The target is a bacterial carboxymuconolactone decarboxylase family protein.

Target sequence: MPSQELPSHYLYERQEHREFIDAVEHLGKVVRKAGPIEEKSAHLIQLAAAIAIDSEGAAHSHVRRALACGASPEEIFHSIILLTSTLGYPTVSKALSWAEDVIPGRGDGADAMSQSPSQDLH

Starting binder sequence: GRRELIAELEEVRDAFRRLAERNGGNEVLAADADYLDVVISEAKKGNVSERKAEQILESMTEALEYYESQ

Here is the predicted structure of the unmutated complex.
Amino acid sequence: MPSQELPSHYLYERQEHREFIDAVEHLGKVVRKAGPIEEKSAHLIQLAAAIAIDSEGAAHSHVRRALACGASPEEIFHSIILLTSTLGYPTVSKALSWAEDVIPGRGDGADAMSQSPSQDLH
Amino acid sequence: GRRELIAELEEVRDAFRRLAERNGGNEVLAADADYLDVVISEAKKGNVSERKAEQILESMTEALEYYESQ
């Protein structure tokens, strides 16, 4: 599923199948509140699941939501790297690229490298 | 430039916020607004290239326009 169309595809499905999509959204809220794991960690766990099933769109969504809950880019990258011994390097390498698509200041080669070393040092 | 892109990101964030409120506090729409808050904050610090900001703005605007056309 094209990553850039995840919001558009999701919004289209919401339009055509309103009651079903509303229930799916509500289920997501219920499961995140079902126990003691804080929202940031829950999204990092769900990110790992998205990667395991090879869902770029779900991975993008959980990266965005993790950021919204205060996850740092470093926490997101580490949670993906942790999967290497479980899922293998090729899968993890692809997932790192997916996270870079979403994380501000990453996935833009020259500028990302420039900003990363710079951190006010240039 | 960068200043104009930040202003556009702020407009889209605000539109997602309003849309979420009109739809009963829709969690997905609210999360999109919260994500844009992170993007805007990083862009104001100079941590987001213009190209990256344009890419995010384009994808989020497309999603917003689809929602608002309902």
């Amino acid at each position: 599923m094209p990553s850039q169309e995840l919001p558009s595809h999701y919004l289209y499905e919401r339009q055509e199948h309103r009651e079903f999509i509303d229930a799916v959204e509500h289920l997501g809220k219920v499961v995140r509140k079902a126990g003691p794991i804080e929202e940031k960690s829950a999204h990092l766990i769900q990110l790992a699941a998205a990667i395991a099933i090879d869902s770029e769109g779900a991975a993008h969504s959980h990266v965005r939501r993790a950021l919204a809950c205060g996850a740092s880019p470093e926490e997101i990258f580490h949670s993906i790297i942790l999967l290497t011994s479980t899922l293998g390097y090729p899968t993890v390498s692809k997932a790192l690229s997916w996270a870079e698509d979403v994380i501000p200041g990453r996935g833009d080669g020259a500028d990302a490298m420039s900003q990363s070393p710079s951190q006010d040092l240039h | 430039g960068r200043r104009e892109l930040i202003a556009e990101l702020e407009e889209v964030r605000d539109a997602f916020r309003r849309l979420a409120e009109r739809n009963g506090g829709n969690e997905v729409l609210a999360a999109d607004a919260d994500y844009l808050d992170v993007v805007i904050s990083e862009a104001k610090k100079g941590n987001v290239s213009e190209r990256k900001a344009e890419q995010i703005l384009e994808s989020m605007t497309e999603a917003l326009e689809y929602y608002e056309s309902q």

All structures and binding outcomes described here are computed predictions, not laboratory measurements.

## Candidate 1: positions 26, 39 and 47

The binder receives aspartate in place of Asn26, tryptophan in place of Val39 and tyrosine in place of Asn47. Val39, on helix 2, rests against target Pro104, while the two loop asparagines only graze the target.

The candidate underperforms in silico, so the starting design remains the current lead. No reliable binding mode emerges. Tryptophan may be too large for the space beside Pro104, but its effect is not isolated.

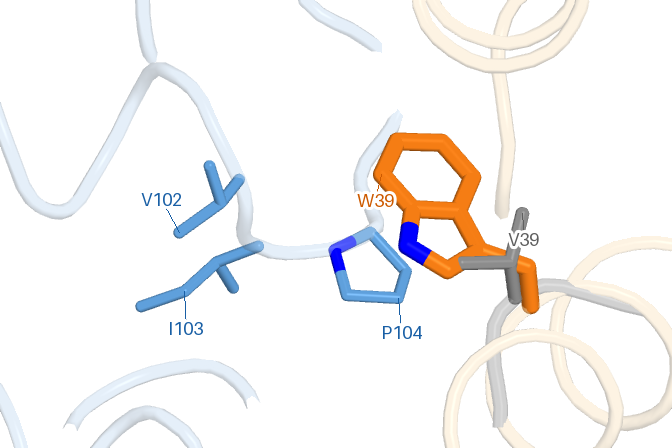
Tryptophan (orange) in place of binder Val39 (gray), with target Val102, Ile103 and Pro104 (blue). Dashes in these pictures mark polar contacts in a single prediction; the description keeps to bonds found in a majority of the models.

## Candidate 2: positions 26, 27 and 63

This candidate has tyrosine in place of both Asn26 and Ala63, two marginal contacts, and histidine in place of Glu27. On helix 2, Glu27 lies against target Lys29 and pairs with target Arg32, but also sits near the like-charged target Glu39.

Predicted affinity is about unchanged, and the current lead stands. Binder Tyr26 hydrogen-bonds to target Asp22 and Glu25. His27 keeps the Lys29 contact without the salt bridge, and binder Lys52 loses a hydrogen bond to the backbone of target Asp101. Gains and losses may cancel.

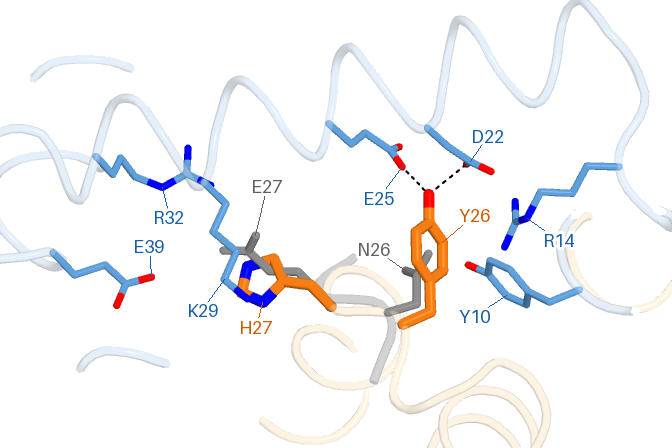
Histidine in place of binder Glu27 and tyrosine in place of Asn26, with target Asp22, Glu25, Lys29, Arg32 and Glu39.

## Candidate 3: positions 28, 39 and 66

The mutations are phenylalanine in place of Val28, arginine in place of Val39 and isoleucine in place of Tyr66. The valines touch target Glu25 and Pro104 respectively. Tyr66, on helix 3, contacts target Leu11 and hydrogen-bonds to target Gln15.

The result is far inferior by the score and is discarded. The binder cannot be placed with confidence. Enlarging two compact interface residues may crowd helix 2, and isoleucine cannot supply tyrosine's hydrogen bond.

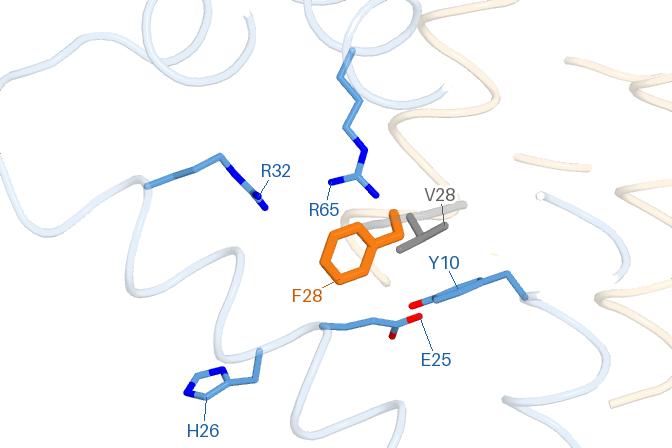
Phenylalanine in place of binder Val28, laid onto the earlier pose, with target Tyr10, Glu25, His26, Arg32 and Arg65.

## Candidate 4: positions 31 and 67

Methionine goes in place of Ala31 on helix 2, and isoleucine in place of Tyr67 on helix 3. The alanine just reaches target Arg65 and Ala68, and the tyrosine leans on target Leu11.

The candidate performs about level with the current lead in silico and is not adopted. The binder shifts, bringing Met31 against target Arg65 and Ile67 against target Pro7. The new packing seems worth about as much as the old.

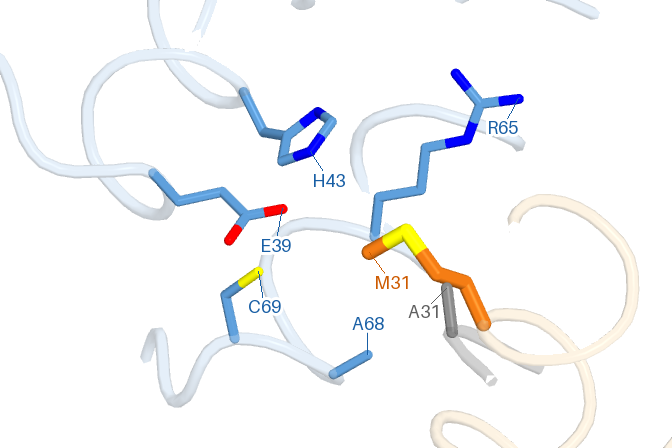
Methionine in place of binder Ala31, with target Glu39, His43, Arg65, Ala68 and Cys69.

## Candidate 5: positions 49 and 67

Here the binder carries lysine in place of Ser49 and glutamate in place of Tyr67. Ser49, in the loop between helices 2 and 3, hydrogen-bonds to target Asp108, and Tyr67 touches target Leu11.

Predicted affinity falls, and neither mutation is kept. Lys49 still touches Asp108 but lacks the hydrogen bond, while Glu67 forms a salt bridge with target Arg14. Charged groups must shed water to pair, so that bridge may not repay the lost contacts.

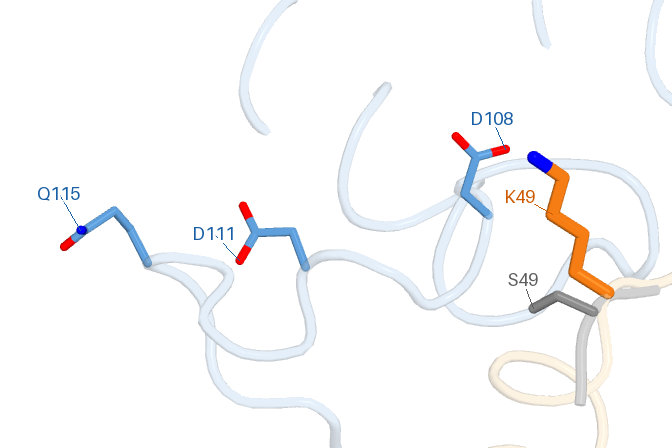
Lysine in place of binder Ser49, with target Asp108, Asp111 and Gln115.

## Candidate 6: positions 27 and 42

Helix 2 takes aspartate in place of Glu27 and phenylalanine in place of Glu42. Glu27 sits among target Lys29, Arg32 and Glu39, and Glu42 lies against target Pro104.

This pair outperforms the starting design in silico and gives a new current lead. In a shifted pose, Asp27 keeps the Lys29 contact, losing both the Arg32 bridge and the close approach to Glu39. Phe42 covers Pro104, and binder Ala31 and Gln70 now meet target Arg65 and Arg14 respectively. An aromatic ring plausibly suits proline better than a carboxylate does, although reduced repulsion at position 27 could also contribute.

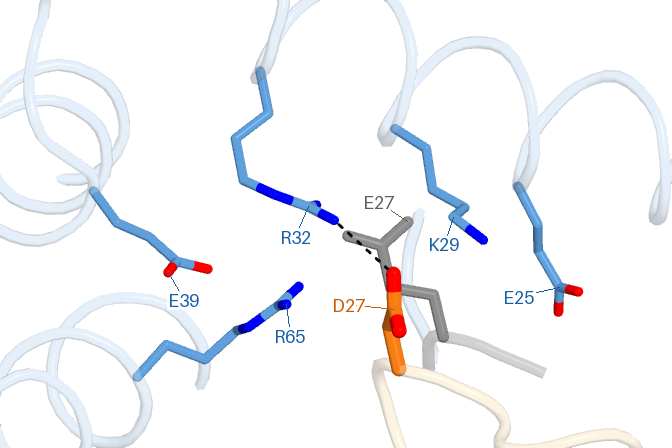
Aspartate in place of binder Glu27, with target Glu25, Lys29, Arg32, Glu39 and Arg65.

## Candidate 7: positions 31 and 56

The mutations are serine in place of Ala31, which touches target Arg65, and leucine in place of Ile56, a helix 3 residue resting on target Pro104.

Predicted affinity rises, and both are carried forward. Ser31 adds a hydrogen bond to Arg65, while Leu56 spans target Val102 and Pro104. As the pose adjusts, binder Tyr66 regains target Leu11 and binder Gln70 leaves target Arg14. A small hydroxyl beside the guanidinium and broader nonpolar packing are both credible causes.

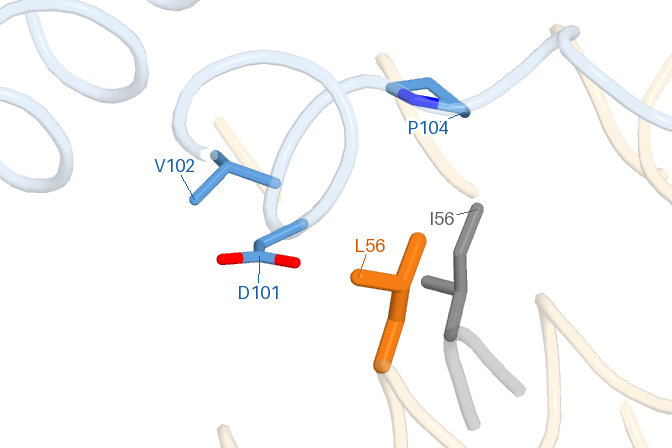
Leucine in place of binder Ile56, with target Asp101, Val102 and Pro104.

## Candidate 8: positions 35, 48 and 69

This candidate puts arginine in place of Tyr35 and leucine in place of both Val48 and Ser69. Tyr35, on helix 2, nestles against target Arg64, Leu67 and Val102 and hydrogen-bonds to the Val102 backbone. Val48 touches target Pro104, and Ser69 has no lasting contact.

Predicted affinity falls steeply, and the current lead is retained. No dependable pose is found. Losing Tyr35 is the likeliest cause, since arginine removes the ring and would bring positive charge toward Arg64, but the leucines may share responsibility.

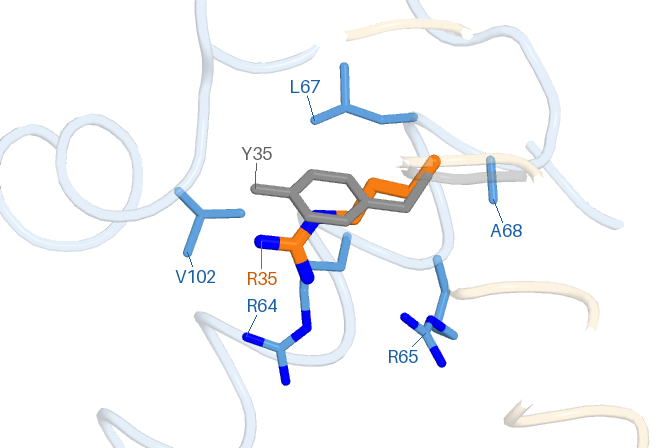
Arginine in place of binder Tyr35, laid onto the earlier pose, with target Arg64, Arg65, Leu67, Ala68 and Val102.

## Candidate 9: positions 28 and 49

Isoleucine in place of Val28 and threonine in place of Ser49 each add one carbon. Val28 contacts target Glu25, and Ser49 by now only brushes target Asp108.

The candidate is superior by the score and becomes the current lead. The binder moves, with Ile28 still on Glu25, Thr49 lacking a steady partner and Tyr66 leaving target Leu11. These contacts do not explain the gain.

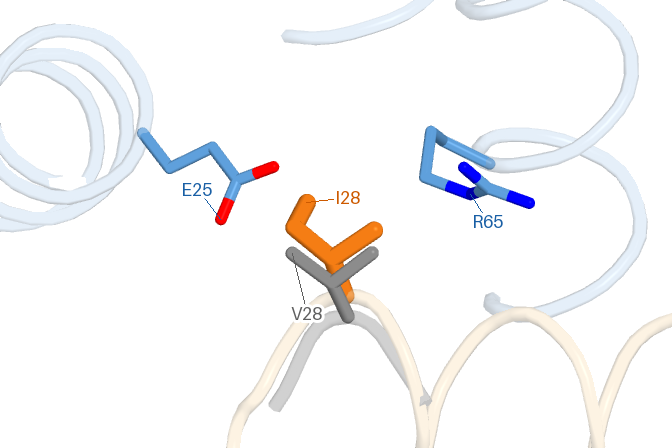
Isoleucine in place of binder Val28, with target Glu25 and Arg65.

## Candidate 10: positions 31 and 60

The binder receives glutamate in place of Ser31, which hydrogen-bonds to target Arg65, and tryptophan in place of Met60, which grazes target Arg64 from helix 3.

It underperforms by a wide margin in silico and is set aside. Glu31 forms a salt bridge with Arg65, and Trp60 engages target Gln115, Ser116 and Pro117. However, the pose shifts, and binder Asp34, Tyr35 and Val39 lose their respective contacts with target Ala68, Leu67 and Pro104. The larger side chains appear to win new contacts at the expense of central packing.

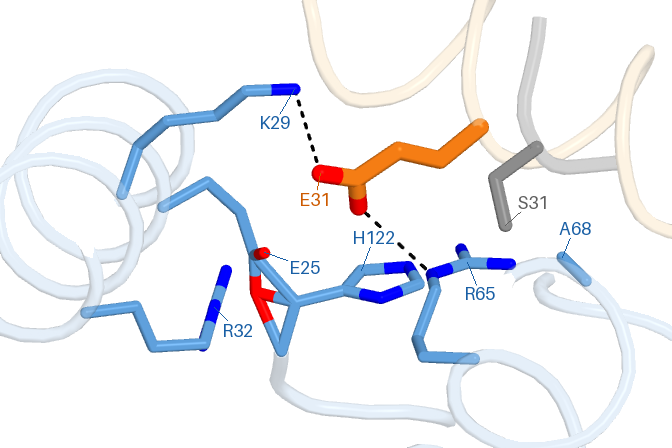
Glutamate in place of binder Ser31, with target Glu25, Lys29, Arg32, Arg65 and Ala68.

## Candidate 11: positions 27 and 47

Proline goes in place of Asp27 and histidine in place of Asn47. In the current lead, Asp27 both touches and forms a salt bridge with target Lys29. Asn47 skims target Pro104, Gly105 and Arg106.

This version is inferior by the score and is dropped. Pro27 scarcely reaches Lys29, His47 only grazes Gly105, and binder Phe42 loses Gly105 as the pose changes. The missing ion pair may account for part of the decline.

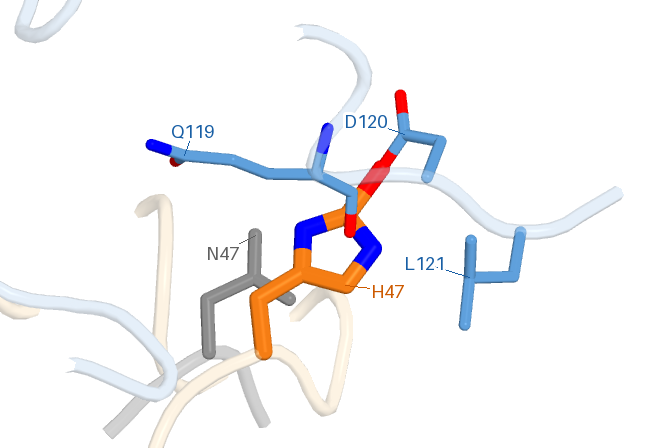
Histidine in place of binder Asn47, with target Gln119, Asp120 and Leu121.

## Candidate 12: positions 42, 55 and 56

The mutations are tryptophan in place of Phe42, tyrosine in place of Gln55 and isoleucine in place of Leu56. Phe42 contacts target Pro73, Pro104 and Gly105. On helix 3, Gln55 hydrogen-bonds to the backbone of target Asp101, and Leu56 covers target Val102 and Pro104.

Predicted affinity falls, leaving the current lead in place. Trp42 keeps the same partners, but Tyr55 merely touches Asp101, and Ile56 loses most of its packing in the shifted pose. This fits a preference for leucine at position 56, as in candidate 7, though neither comparison isolates it.

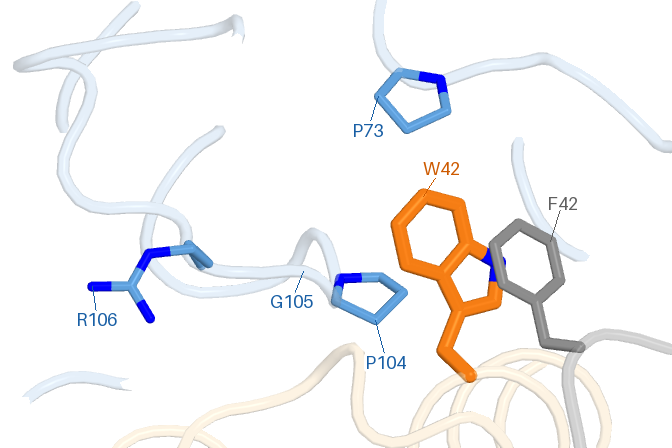
Tryptophan in place of binder Phe42, with target Pro73, Pro104, Gly105 and Arg106.

## Candidate 13: positions 55, 63 and 67

Helix 3 takes lysine in place of Gln55, isoleucine in place of Ala63 and arginine in place of Tyr67. Only Gln55 has a steady contact at this stage, its hydrogen bond to the backbone of target Asp101.

The candidate outperforms the current lead in silico and replaces it. Lys55 has no lasting partner, Ile63 grazes target Arg64, and Arg67 approaches the like-charged target Arg65. The benefit may instead come from the altered pose: binder Val48 gains target Gly105, Thr49 meets target Asp108, and Lys52 hydrogen-bonds to the backbone of target Arg106. Binder Phe42 meanwhile gives up target Pro73 and Gly105.

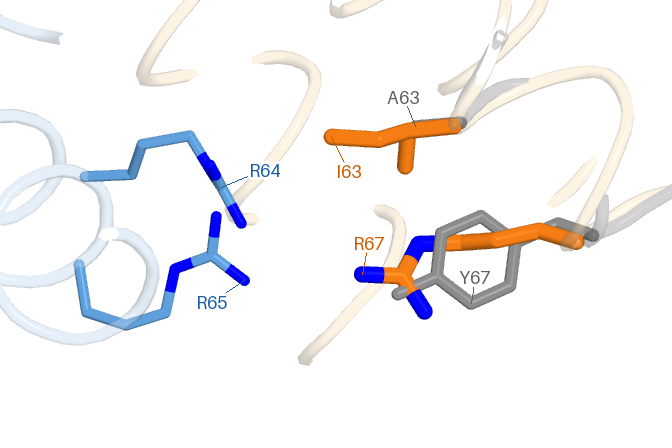
Arginine in place of binder Tyr67 and isoleucine in place of Ala63, with target Arg64 and Arg65 and the old binder laid onto the new pose.

## Candidate 14: positions 47 and 62

This candidate has lysine in place of Asn47, which brushes target Pro104 and Gly105, and glycine in place of Glu62, a helix 3 residue without a steady target partner.

The score is essentially unmoved, and neither mutation is retained. Lys47 only grazes Gly105, and Gly62 remains out of contact. Binder Arg51 gains a salt bridge with target Asp108, which may be worth little or be offset by glycine's tendency to loosen helices.

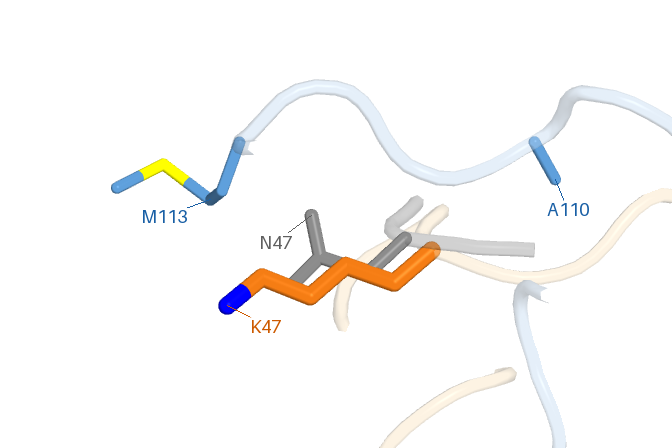
Lysine in place of binder Asn47, with target Ala110 and Met113.

## Candidate 15: positions 28 and 60

The binder carries histidine in place of Ile28, which rests on target Glu25, and tyrosine in place of Met60, which lightly touches target Arg64.

Predicted affinity falls sharply, so the current lead stays. His28 adds hydrogen bonds to target Arg65, and Tyr60 reaches target Pro117. With the binder displaced, Val48 loses target Gly105, and Lys52 loses target Glu100 and Asp108. As in candidate 10, an aromatic residue at position 60 may draw the binder toward the target's C-terminal segment, although both candidates carry a second mutation.

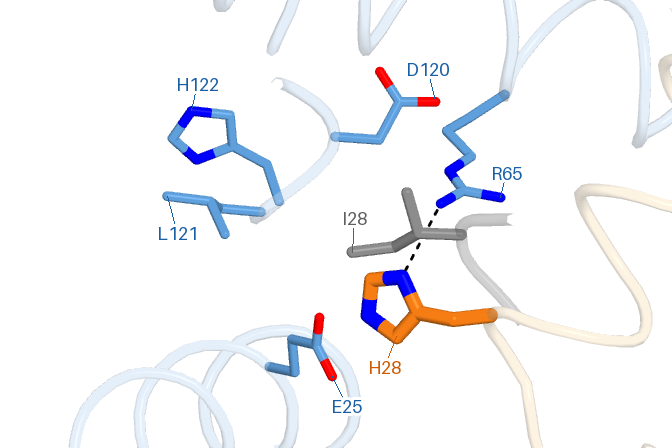
Histidine in place of binder Ile28, with target Glu25, Arg65, Asp120, Leu121 and His122.

## Candidate 16: positions 2 and 65

Alanine goes in place of Arg2 on binder helix 1, and arginine in place of Glu65 on helix 3. Neither original residue holds a steady contact with the target.

The candidate roughly ties with the current lead in silico and is not taken up. The replacements also stay clear of the target, which probably explains the indifference.

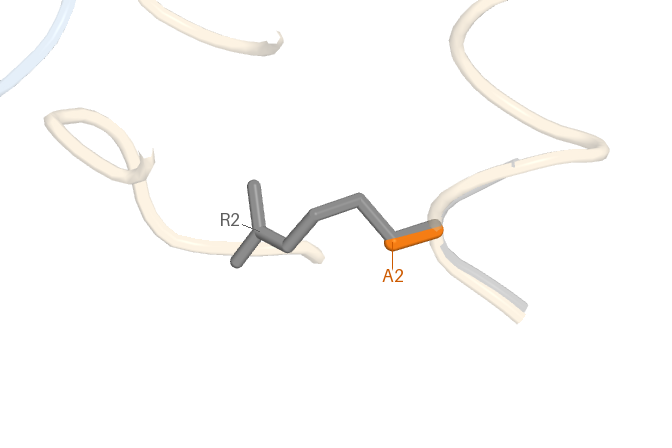
Alanine in place of binder Arg2, with the old binder laid onto the new pose and no target residue near enough to draw.

## What the predictions favor

The best design is candidate 13, which also carries the mutations of candidates 6, 7 and 9. It is far superior to the start by the score, and its interface is predicted with confidence.

Final binder sequence: GRRELIAELEEVRDAFRRLAERNGGNDILASDADYLDVVISFAKKGNVTERKAEKLLESMTEILEYRESQ

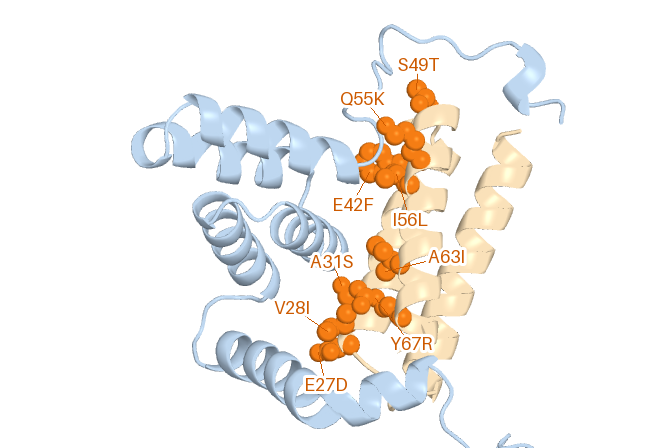
The whole final complex, with the target pale blue, the binder pale orange and side chains that differ from the start as orange spheres.

The predictions favor a nonpolar cluster around target Val102 and Pro104. Binder Tyr35 supplies a ring against target Arg64, Leu67 and Val102, plus a hydrogen bond to the target backbone, while binder Phe42, Val48 and Leu56 gather on Pro104. Beside them, binder Thr49 hydrogen-bonds to target Asp108, and Lys52 to the backbone of target Glu100, Asp101 and Arg106.

Near the start of helix 2, the favored side chains are modest in size: aspartate at 27 for target Lys29, an aliphatic residue at 28 against target Glu25, and serine at 31 with aspartate at 32 for target Arg65.

Because mutations always come in groups, the cautions are inferences. The predictions argue against replacing Tyr35 with arginine, placing aromatic rings at 28 or 60, enlarging Val39, putting proline at 27, or returning to isoleucine at 56. They also disfavor new salt bridges and hydrogen bonds that come at the cost of contacts along target residues 100 to 108.